The target is a GAD-like domain-containing protein from Stenotrophomonas.

Target sequence: MSEFADYFIKRYGSPELTVALRPDELDQAERVLPQQLIELYRRFGRCVMRGGRIQLCLPDDLGPVLDQTFDGDETFSSSNTHAFAYTAFGCIYFFHESLGLGSVDLLTGHVEVEDLTSPPPPGTPIDTAVHIPLVLSDESLDFLDLDGNPLFERATKALGTLQIGECYGFFPALGLCGIAHIDYVRRTPARAHMSLICQMTEFAIFGTTETYSLFLHRKVGPQ

Starting minibinder sequence: MSIIDLFKRFFKKIFRELFRFIFRRMALGGKFDPEKDEKELDKILENNIEPYWDFFQEIEKNK

Modelled complex:
């Protein structure tokens, strides 16, 4: 029984929606994801959590999105970078085979990979931080509209709770002069909407210095 | 990895969440509103620190 799954339920309640994985899907995930995540998949499957603020997904669910994000990159590829969760407004969390937890924020184009930008001591396990996305605050998992007002609860009230594989997307997309306002939010298939965003977004890897200043590490893509 | 090391990684994540908030405001073409935006930044900081500490202590307690 997963200690983290019990902690999650105690703190946030059970996932609102769950779909059990087929045995072959679980086997495929076990090849590329750490056991801490596999224990969650066994317990919850693909699932909508925290009112729909975040979902667990399988790597193949967003594989094409990450392929577009990291196109031509020498460090990140479909063979070593595996999505496992995403937020309602388009932050994707992934596990990299040697660098561990990372994220892609589709709205800003920011990629974060702690062990790349601030390497830990040699021998440090790469899988100790994989639960962090699931315990981020409601505010961190949310999105503020252009007036600075929280958007998630209004989206859920107006549009209903996200189904597995959906996200809240802006139409038109923000990169196409869209407006971050509740009137332009729709429920949409996540893979398709996120793939569209990737086509118009330039991605860069950011880190934080030891004095907690933000710095650009490098652009994503061929070097 | 010690619980202190995990907390340091978490603390860096909190600062990146604060910077992500600022960049999202700029990306929307909006201006920083000191009263409203500072309240949201404070919420991000306050509401992330304690849950991570609780989680790390829960893991340590159950080993």
């Amino acid at each position: 029984m997963s200690e983290f799954a019990d902690y999650f339920i105690k703190r946030y309640g059970s996932p609102e929606l769950t779909v059990a994985l087929r045995p072959d899907e679980l086997d495929q995930a076990e090849r590329v994801l750490p056991q801490q995540l596999i224990e969650l998949y066994r317990r919850f499957g693909r699932c909508v959590m925290r009112g729909g603020r975040i979902q667990l997904c399988l790597p193949d669910d967003l594989g094409p999105v990450l392929d577009q994000t990291f196109d031509g990159d020498e460090t990140f590829s479909s063979s070593n970078t595996h999505a496992f969760a995403y937020t309602a407004f388009g932050c994707i969390y992934f596990f990299h085979e040697s660098l561990g937890l990372g994220s892609v924020d589709l709205l800003t184009g920011h990629v974060e990979v702690e062990d790349l930008t601030s390497p830990p001591p040699p021998g440090t396990p790469i899988d100790t931080a994989v639960h962090i996305p699931l315990v981020l605050s409601d505010e961190s998992l949310d999105f503020l509209d252009l007036d600075g007002n929280p958007l998630f609860e209004r989206a859920t009230k107006a549009l209903g709770t996200l189904q597995i594989g959906e996200c809240y997307g802006f139409f038109p997309a923000l990169g196409l002069c869209g407006i971050a306002h509740i009137d332009y939010v729709r429920r949409t298939p996540a893979r398709a909407h996120m793939s569209l965003i990737c086509q118009m977004t330039e991605f860069a890897i950011f880190g934080t210095t030891e004095t907690y200043s933000l710095f650009l590490h490098r652009k994503v893509g061929p070097q | 990895m010690s619980i202190i090391d995990l907390f340091k990684r978490f603390f860096k994540k909190i600062f990146r969440e604060l910077f992500r908030f600022i960049f999202r405001r700029m990306a929307l073409g909006g201006k920083f509103d000191p009263e409203k935006d500072e309240k949201e930044l404070d919420k991000i900081l306050e509401n992330n620190i304690e849950p991570y500490w609780d989680f790390f202590q829960e893991i340590e307690k159950n080993k």

All structures and outcomes here are computed predictions, and none has been tested experimentally.

## Variant 1: Ala27 and Glu40

With glycine in place of Ala27 in the binder's first helix and valine in place of Glu40 in its second, the design ranks worse than the start, which remains the current lead. Ala27 has no stable contact, while Glu40 rests against target Leu144. The variant cannot be placed reliably on the target. Both mutations could destabilize a helix, but neither is tested alone.

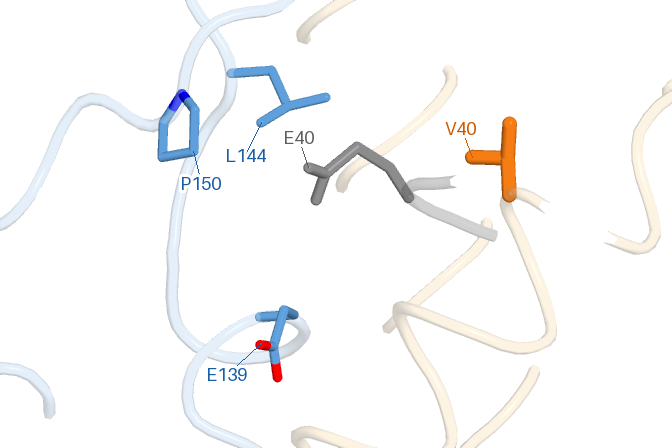
Valine (orange) in place of Glu40 (gray), overlaid on the starting pose, with target Glu139, Leu144 and Pro150 in blue. Dashes in these pictures mark polar contacts in a single prediction; the text follows the consensus of the predictions, so the two can differ.

## Variant 2: Pro51

Serine in place of Pro51, in the second helix, is predicted to strengthen binding greatly. Proline lies against target Arg11, with a backbone hydrogen bond to target Tyr7. Serine instead hydrogen-bonds to Arg11 through both backbone and side chain, and to the backbone of target Val135, while binder Asp54 picks up Tyr7. These bonds and a more regular helix plausibly explain the gain. The variant becomes the current lead.

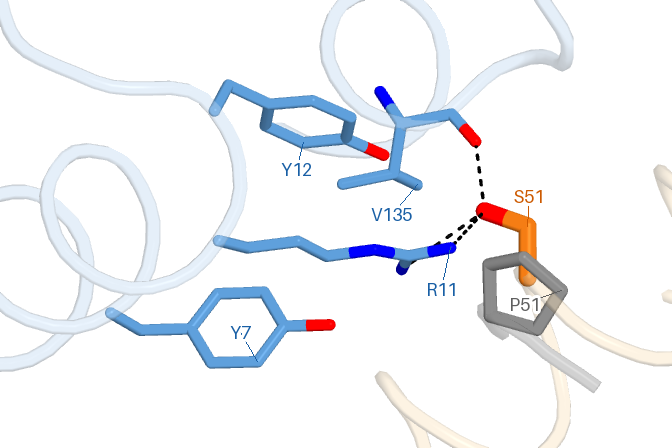
Serine in place of Pro51, with target Tyr7, Arg11, Tyr12 and Val135.

## Variant 3: Leu28

Alanine in place of Leu28, late in the first helix, is computed to be favorable and is carried forward. Leucine touches target Leu107, Phe143 and Ala180, whereas alanine keeps only Phe143. The smaller residue may let the helix settle better, since binder Arg20 and Arg24 gain hydrogen bonds to target Ser103 and the Ser140 backbone, respectively.

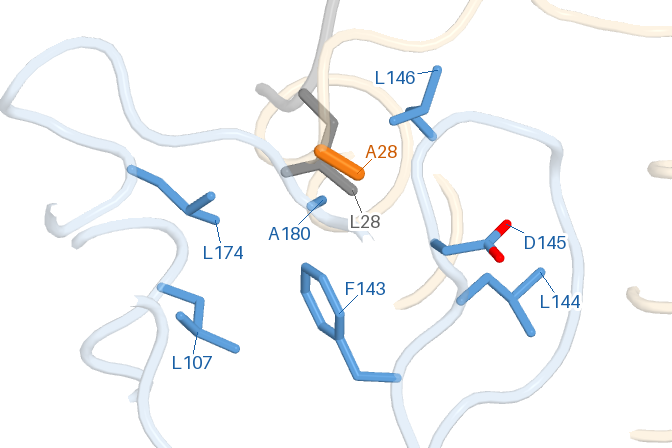
Alanine in place of Leu28, with target Leu107, Phe143, Leu174 and Ala180.

## Variant 4: Arg24

Tyrosine in place of Arg24, in the first helix, ranks about the same and is not kept. Arginine forms a salt bridge with target Asp105 and lies against Phe143. Tyrosine hydrogen-bonds to Asp105 and adds contact with target Leu107 and Thr108, which may offset the lost charge pairing.

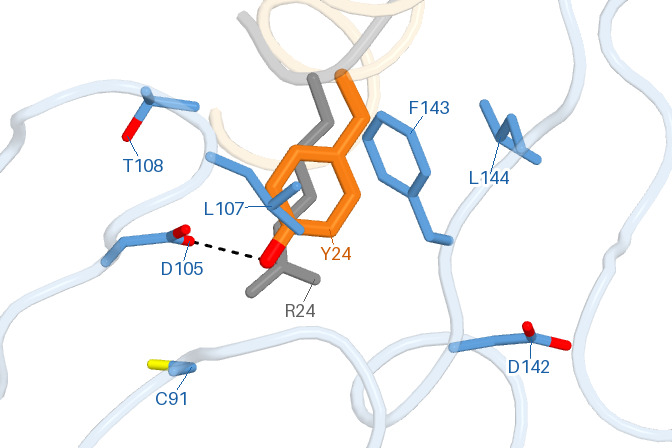
Tyrosine in place of Arg24, with target Asp105, Leu107, Thr108 and Phe143.

## Variant 5: Ala28 and Lys36

With asparagine in place of Ala28 and arginine in place of Lys36, the modelled interaction gets weaker, so both are dropped. Asparagine keeps target Phe143 and adds Leu174. In the second helix, arginine still touches target Gly148 but loses lysine's hydrogen bonds to Asn149 and the Asp147 backbone. That loss, or a polar amide among hydrophobic residues, could be responsible.

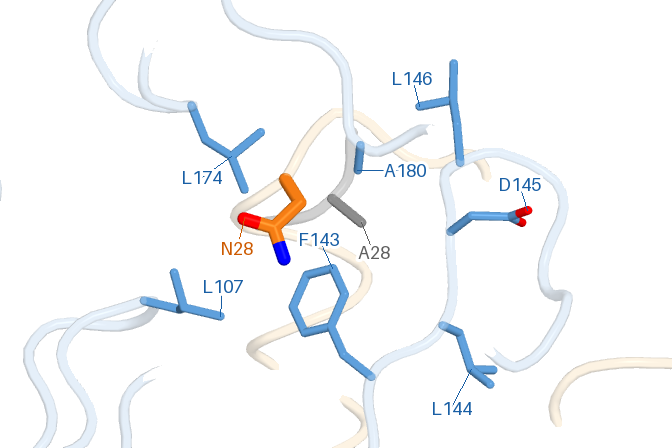
Asparagine in place of Ala28, with target Leu107, Phe143 and Leu174.

## Variant 6: Ala27

Valine in place of Ala27 leaves predicted binding essentially unchanged, and alanine stays. Alanine only grazes target Leu107 and Leu174, while valine sits against both and Thr108. The fuller contact brings no evident benefit.

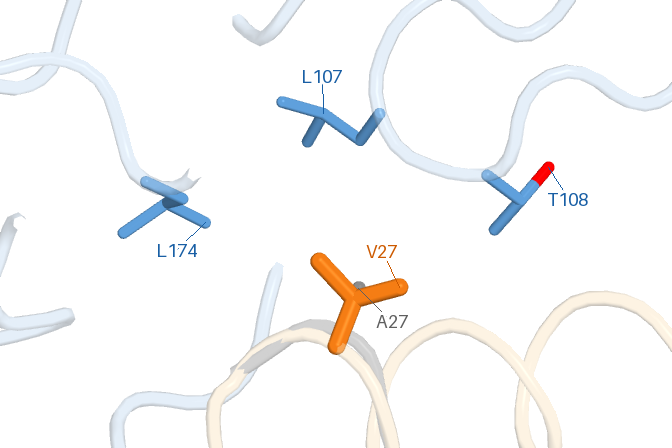
Valine in place of Ala27, with target Leu107, Thr108 and Leu174.

## Variant 7: Lys36

Leucine in place of Lys36 is predicted to impair binding severely and is discarded. The variant has no reliable bound arrangement, so its contacts are unknown. Leucine cannot supply lysine's hydrogen bonds to target Asp147 and Asn149, which suggests that this loop needs a polar partner.

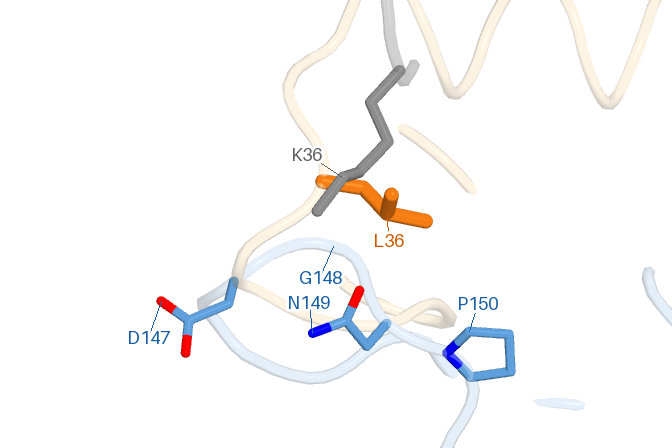
Leucine in place of Lys36, overlaid on the current lead's pose, with target Asp147, Gly148 and Asn149.

## Variant 8: Phe11 and Tyr52

Isoleucine in place of Phe11, together with phenylalanine in place of Tyr52, ranks better and becomes the current lead. Both keep their partners: target Tyr212 for position 11 in the first helix, and target Ile132, Val135 and Leu136 for position 52 in the second. Binder Lys13 also gains a salt bridge to target Glu112. Removing the hydroxyl may suit the aliphatic patch, but neither mutation can be credited separately.

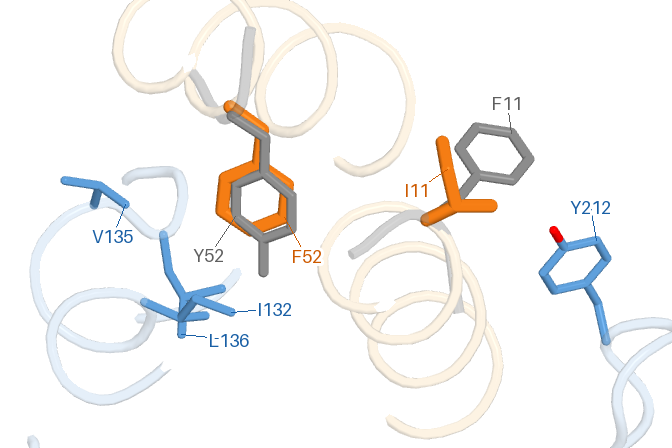
Phenylalanine in place of Tyr52 and isoleucine in place of Phe11, with target Ile132, Val135, Leu136 and Tyr212.

## Variant 9: Ser2 and Asp5

Aspartate in place of Ser2 and serine in place of Asp5 are together computed to be neutral, and neither is kept. Both sit near the binder's N-terminus, at the edge of the interface. Before and after, position 2 has no lasting contact and position 5 only brushes target Thr124.

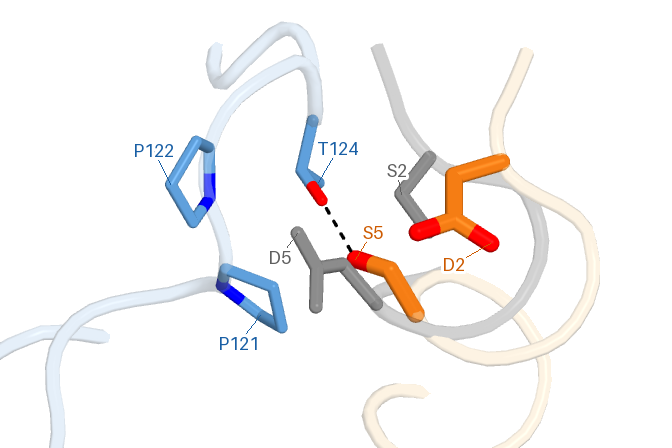
Serine in place of Asp5 and aspartate in place of Ser2, with target Pro121, Pro122 and Thr124.

## Variant 10: Phe23

Alanine in place of Phe23, in the first helix, ranks about level with the current lead and is not adopted. The ring covers target Thr108, His110 and Leu214, while alanine reaches only Thr108. Either that packing adds little, or new hydrogen bonds elsewhere, such as binder Arg16 to target Thr208, compensate.

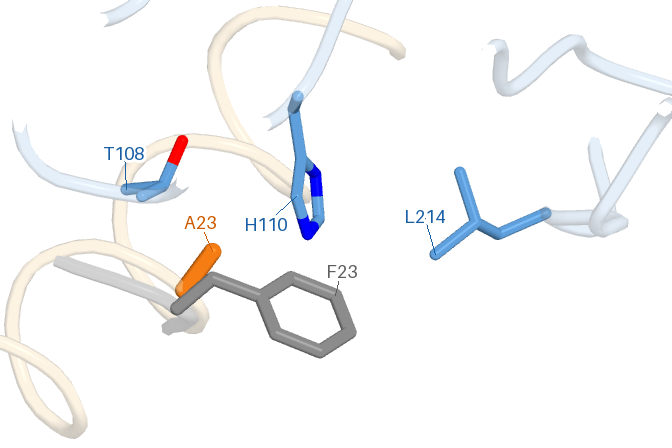
Alanine in place of Phe23, with target Thr108, His110 and Leu214.

## Variant 11: Arg24 again

Tyrosine in place of Arg24, now alongside Ile11 and Phe52, again makes little difference to predicted binding, so arginine stays. The salt bridge to target Asp105 and hydrogen bonds to the Ser140 and Asp142 backbones give way to an Asp105 hydrogen bond and broader packing. The site appears to accept either chemistry.

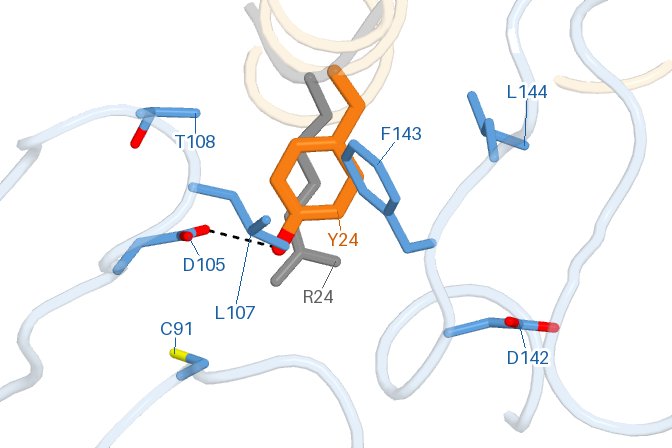
Tyrosine in place of Arg24, with target Asp105, Leu107, Asp142 and Phe143.

## Variant 12: Arg9 and Ala27

With lysine in place of Arg9 and valine in place of Ala27, both in the first helix, the modelled interaction holds steady and the current lead stands. Lysine preserves the positive charge and the salt bridge to target Asp115, and also touches Glu114. Valine repeats the contacts it makes on its own.

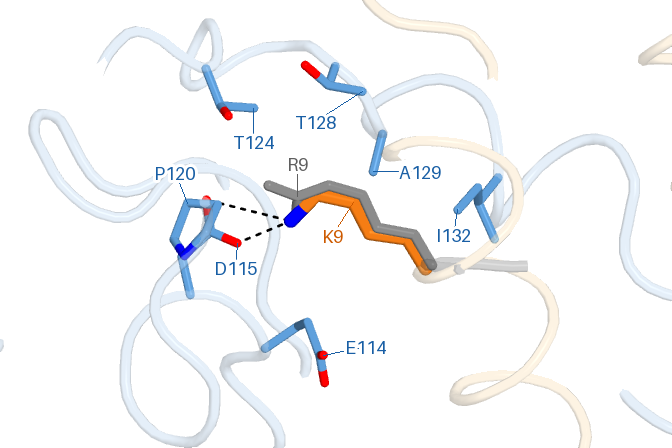
Lysine in place of Arg9, with target Glu114 and Asp115.

## Variant 13: Arg20

Lysine in place of Arg20, in the first helix, is computed to be neutral and is not retained. Arginine pairs with target Asp105, whereas the shorter lysine only skims target Cys91, Tyr93, Asp105 and Glu112. This salt bridge seems dispensable, perhaps because binder Arg24 also engages Asp105.

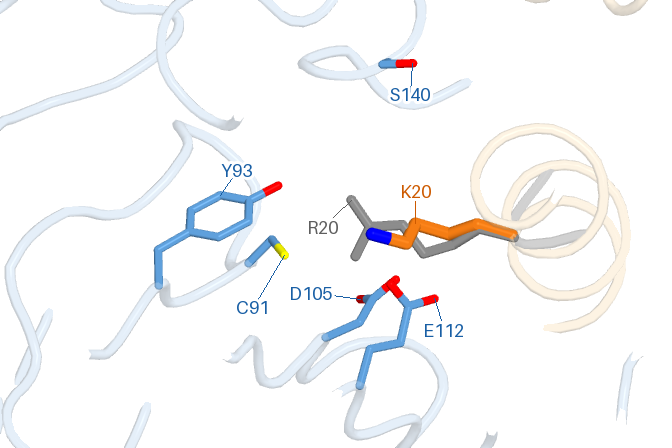
Lysine in place of Arg20, with target Cys91, Tyr93, Asp105 and Glu112.

## Variant 14: Phe21 and Glu58

Combining isoleucine in place of Phe21 with aspartate in place of Glu58 is predicted to weaken binding sharply, and both are dropped. Position 21 in the first helix still meets target Leu144, and position 58 in the second still meets target Tyr7. However, binder Glu17 loses its hydrogen bond to target Ser140 and approaches the like-charged Glu112, while binder Arg25 loses its bond to the target's Asp145 backbone. The smaller side chains may shift the fit, though their effects cannot be separated.

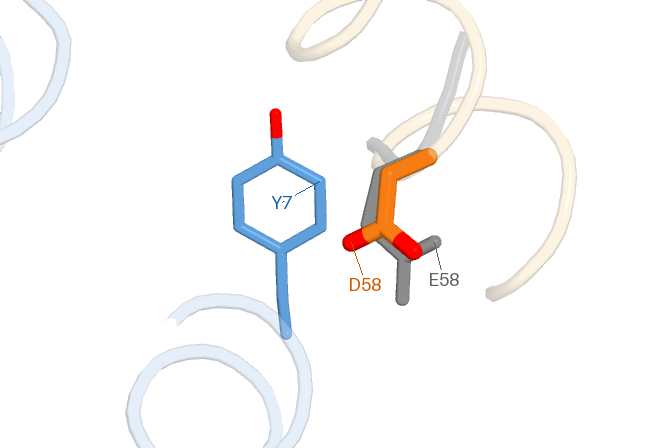
Aspartate in place of Glu58, with target Tyr7.

## Variant 15: Asp54

Glutamine in place of Asp54, in the second helix, ranks about the same, so aspartate remains. Aspartate hydrogen-bonds to target Tyr7 and forms a salt bridge with target Arg11. Glutamine rests against Arg11 and hydrogen-bonds to it, suggesting that a neutral polar partner suffices.

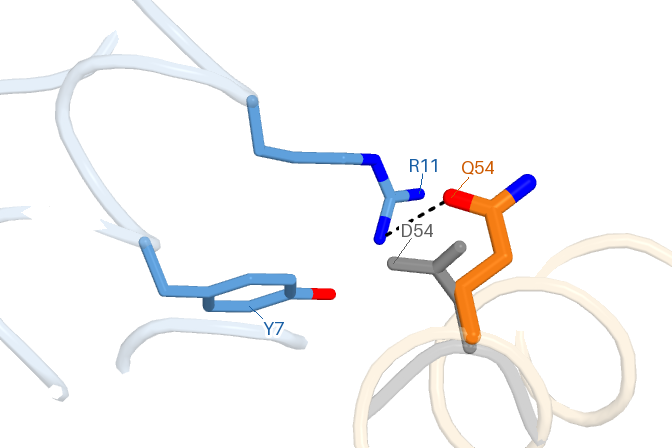
Glutamine in place of Asp54, with target Tyr7 and Arg11.

## Variant 16: Phe15

Isoleucine in place of Phe15, in the first helix, has no clear effect on predicted binding and is not kept. Both side chains lie against target Tyr212, so this hydrophobic contact apparently needs no ring from the binder.

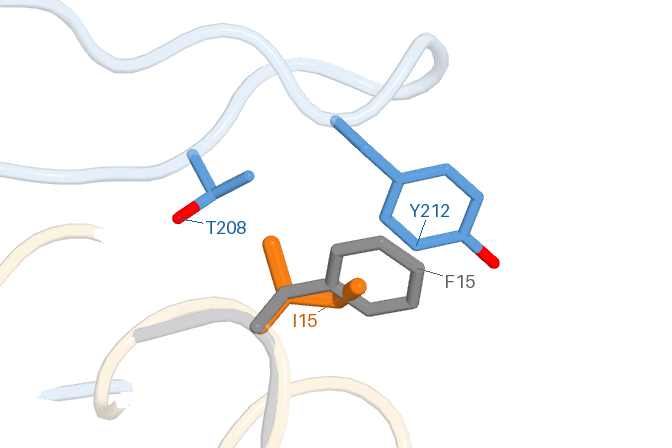
Isoleucine in place of Phe15, with target Thr208 and Tyr212.

## The final design

The best design is variant 8, which ranks far better than the start and has a confidently predicted interface. It carries isoleucine in place of Phe11, alanine in place of Leu28, serine in place of Pro51 and phenylalanine in place of Tyr52.

Final sequence: MSIIDLFKRFIKKIFRELFRFIFRRMAAGGKFDPEKDEKELDKILENNIESFWDFFQEIEKNK

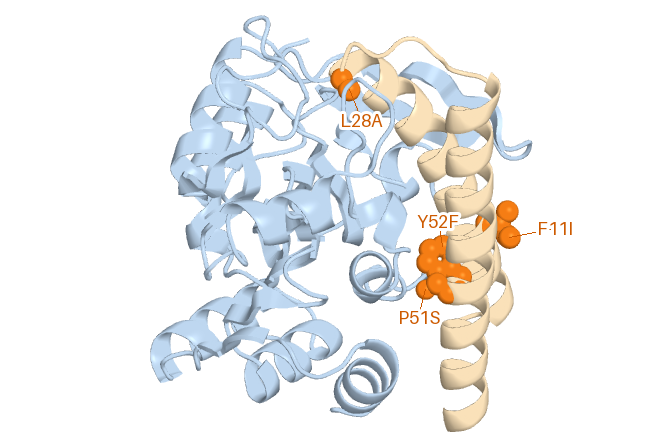
The final complex, with the target pale blue, the binder pale orange and side chains that differ from the start as orange spheres.

## What the predictions favor

In the binder's second helix, the predictions most clearly favor serine at 51, a small hydrogen-bonding residue beside target Arg11 and Val135, and lysine at 36, facing target Asp147 and Asn149. They also favor a small alanine at 28 against target Phe143 and, as a pair, hydrophobic Ile11 against target Tyr212 and Phe52 against the target's Ile132, Val135 and Leu136 patch.

Along the first helix, binder Arg9, Lys12, Lys13 and Arg16 supply positive charge to target Glu112, Glu114, Asp115 and Glu210, although no variant tests removing it. Binder positions 15, 20, 23, 24, 27 and 54 each tolerate a single mutation, so added or lost contacts alone are a poor guide.

The predictions argue against proline at 51 and leucine at 28 or 36. They also disfavor the binder pairs Gly27 with Val40, Asn28 with Arg36, and especially Ile21 with Asp58. Until those pairs are separated, the cautious choice is to keep Phe21 and Glu40 against target Leu144, and Glu58 against target Tyr7.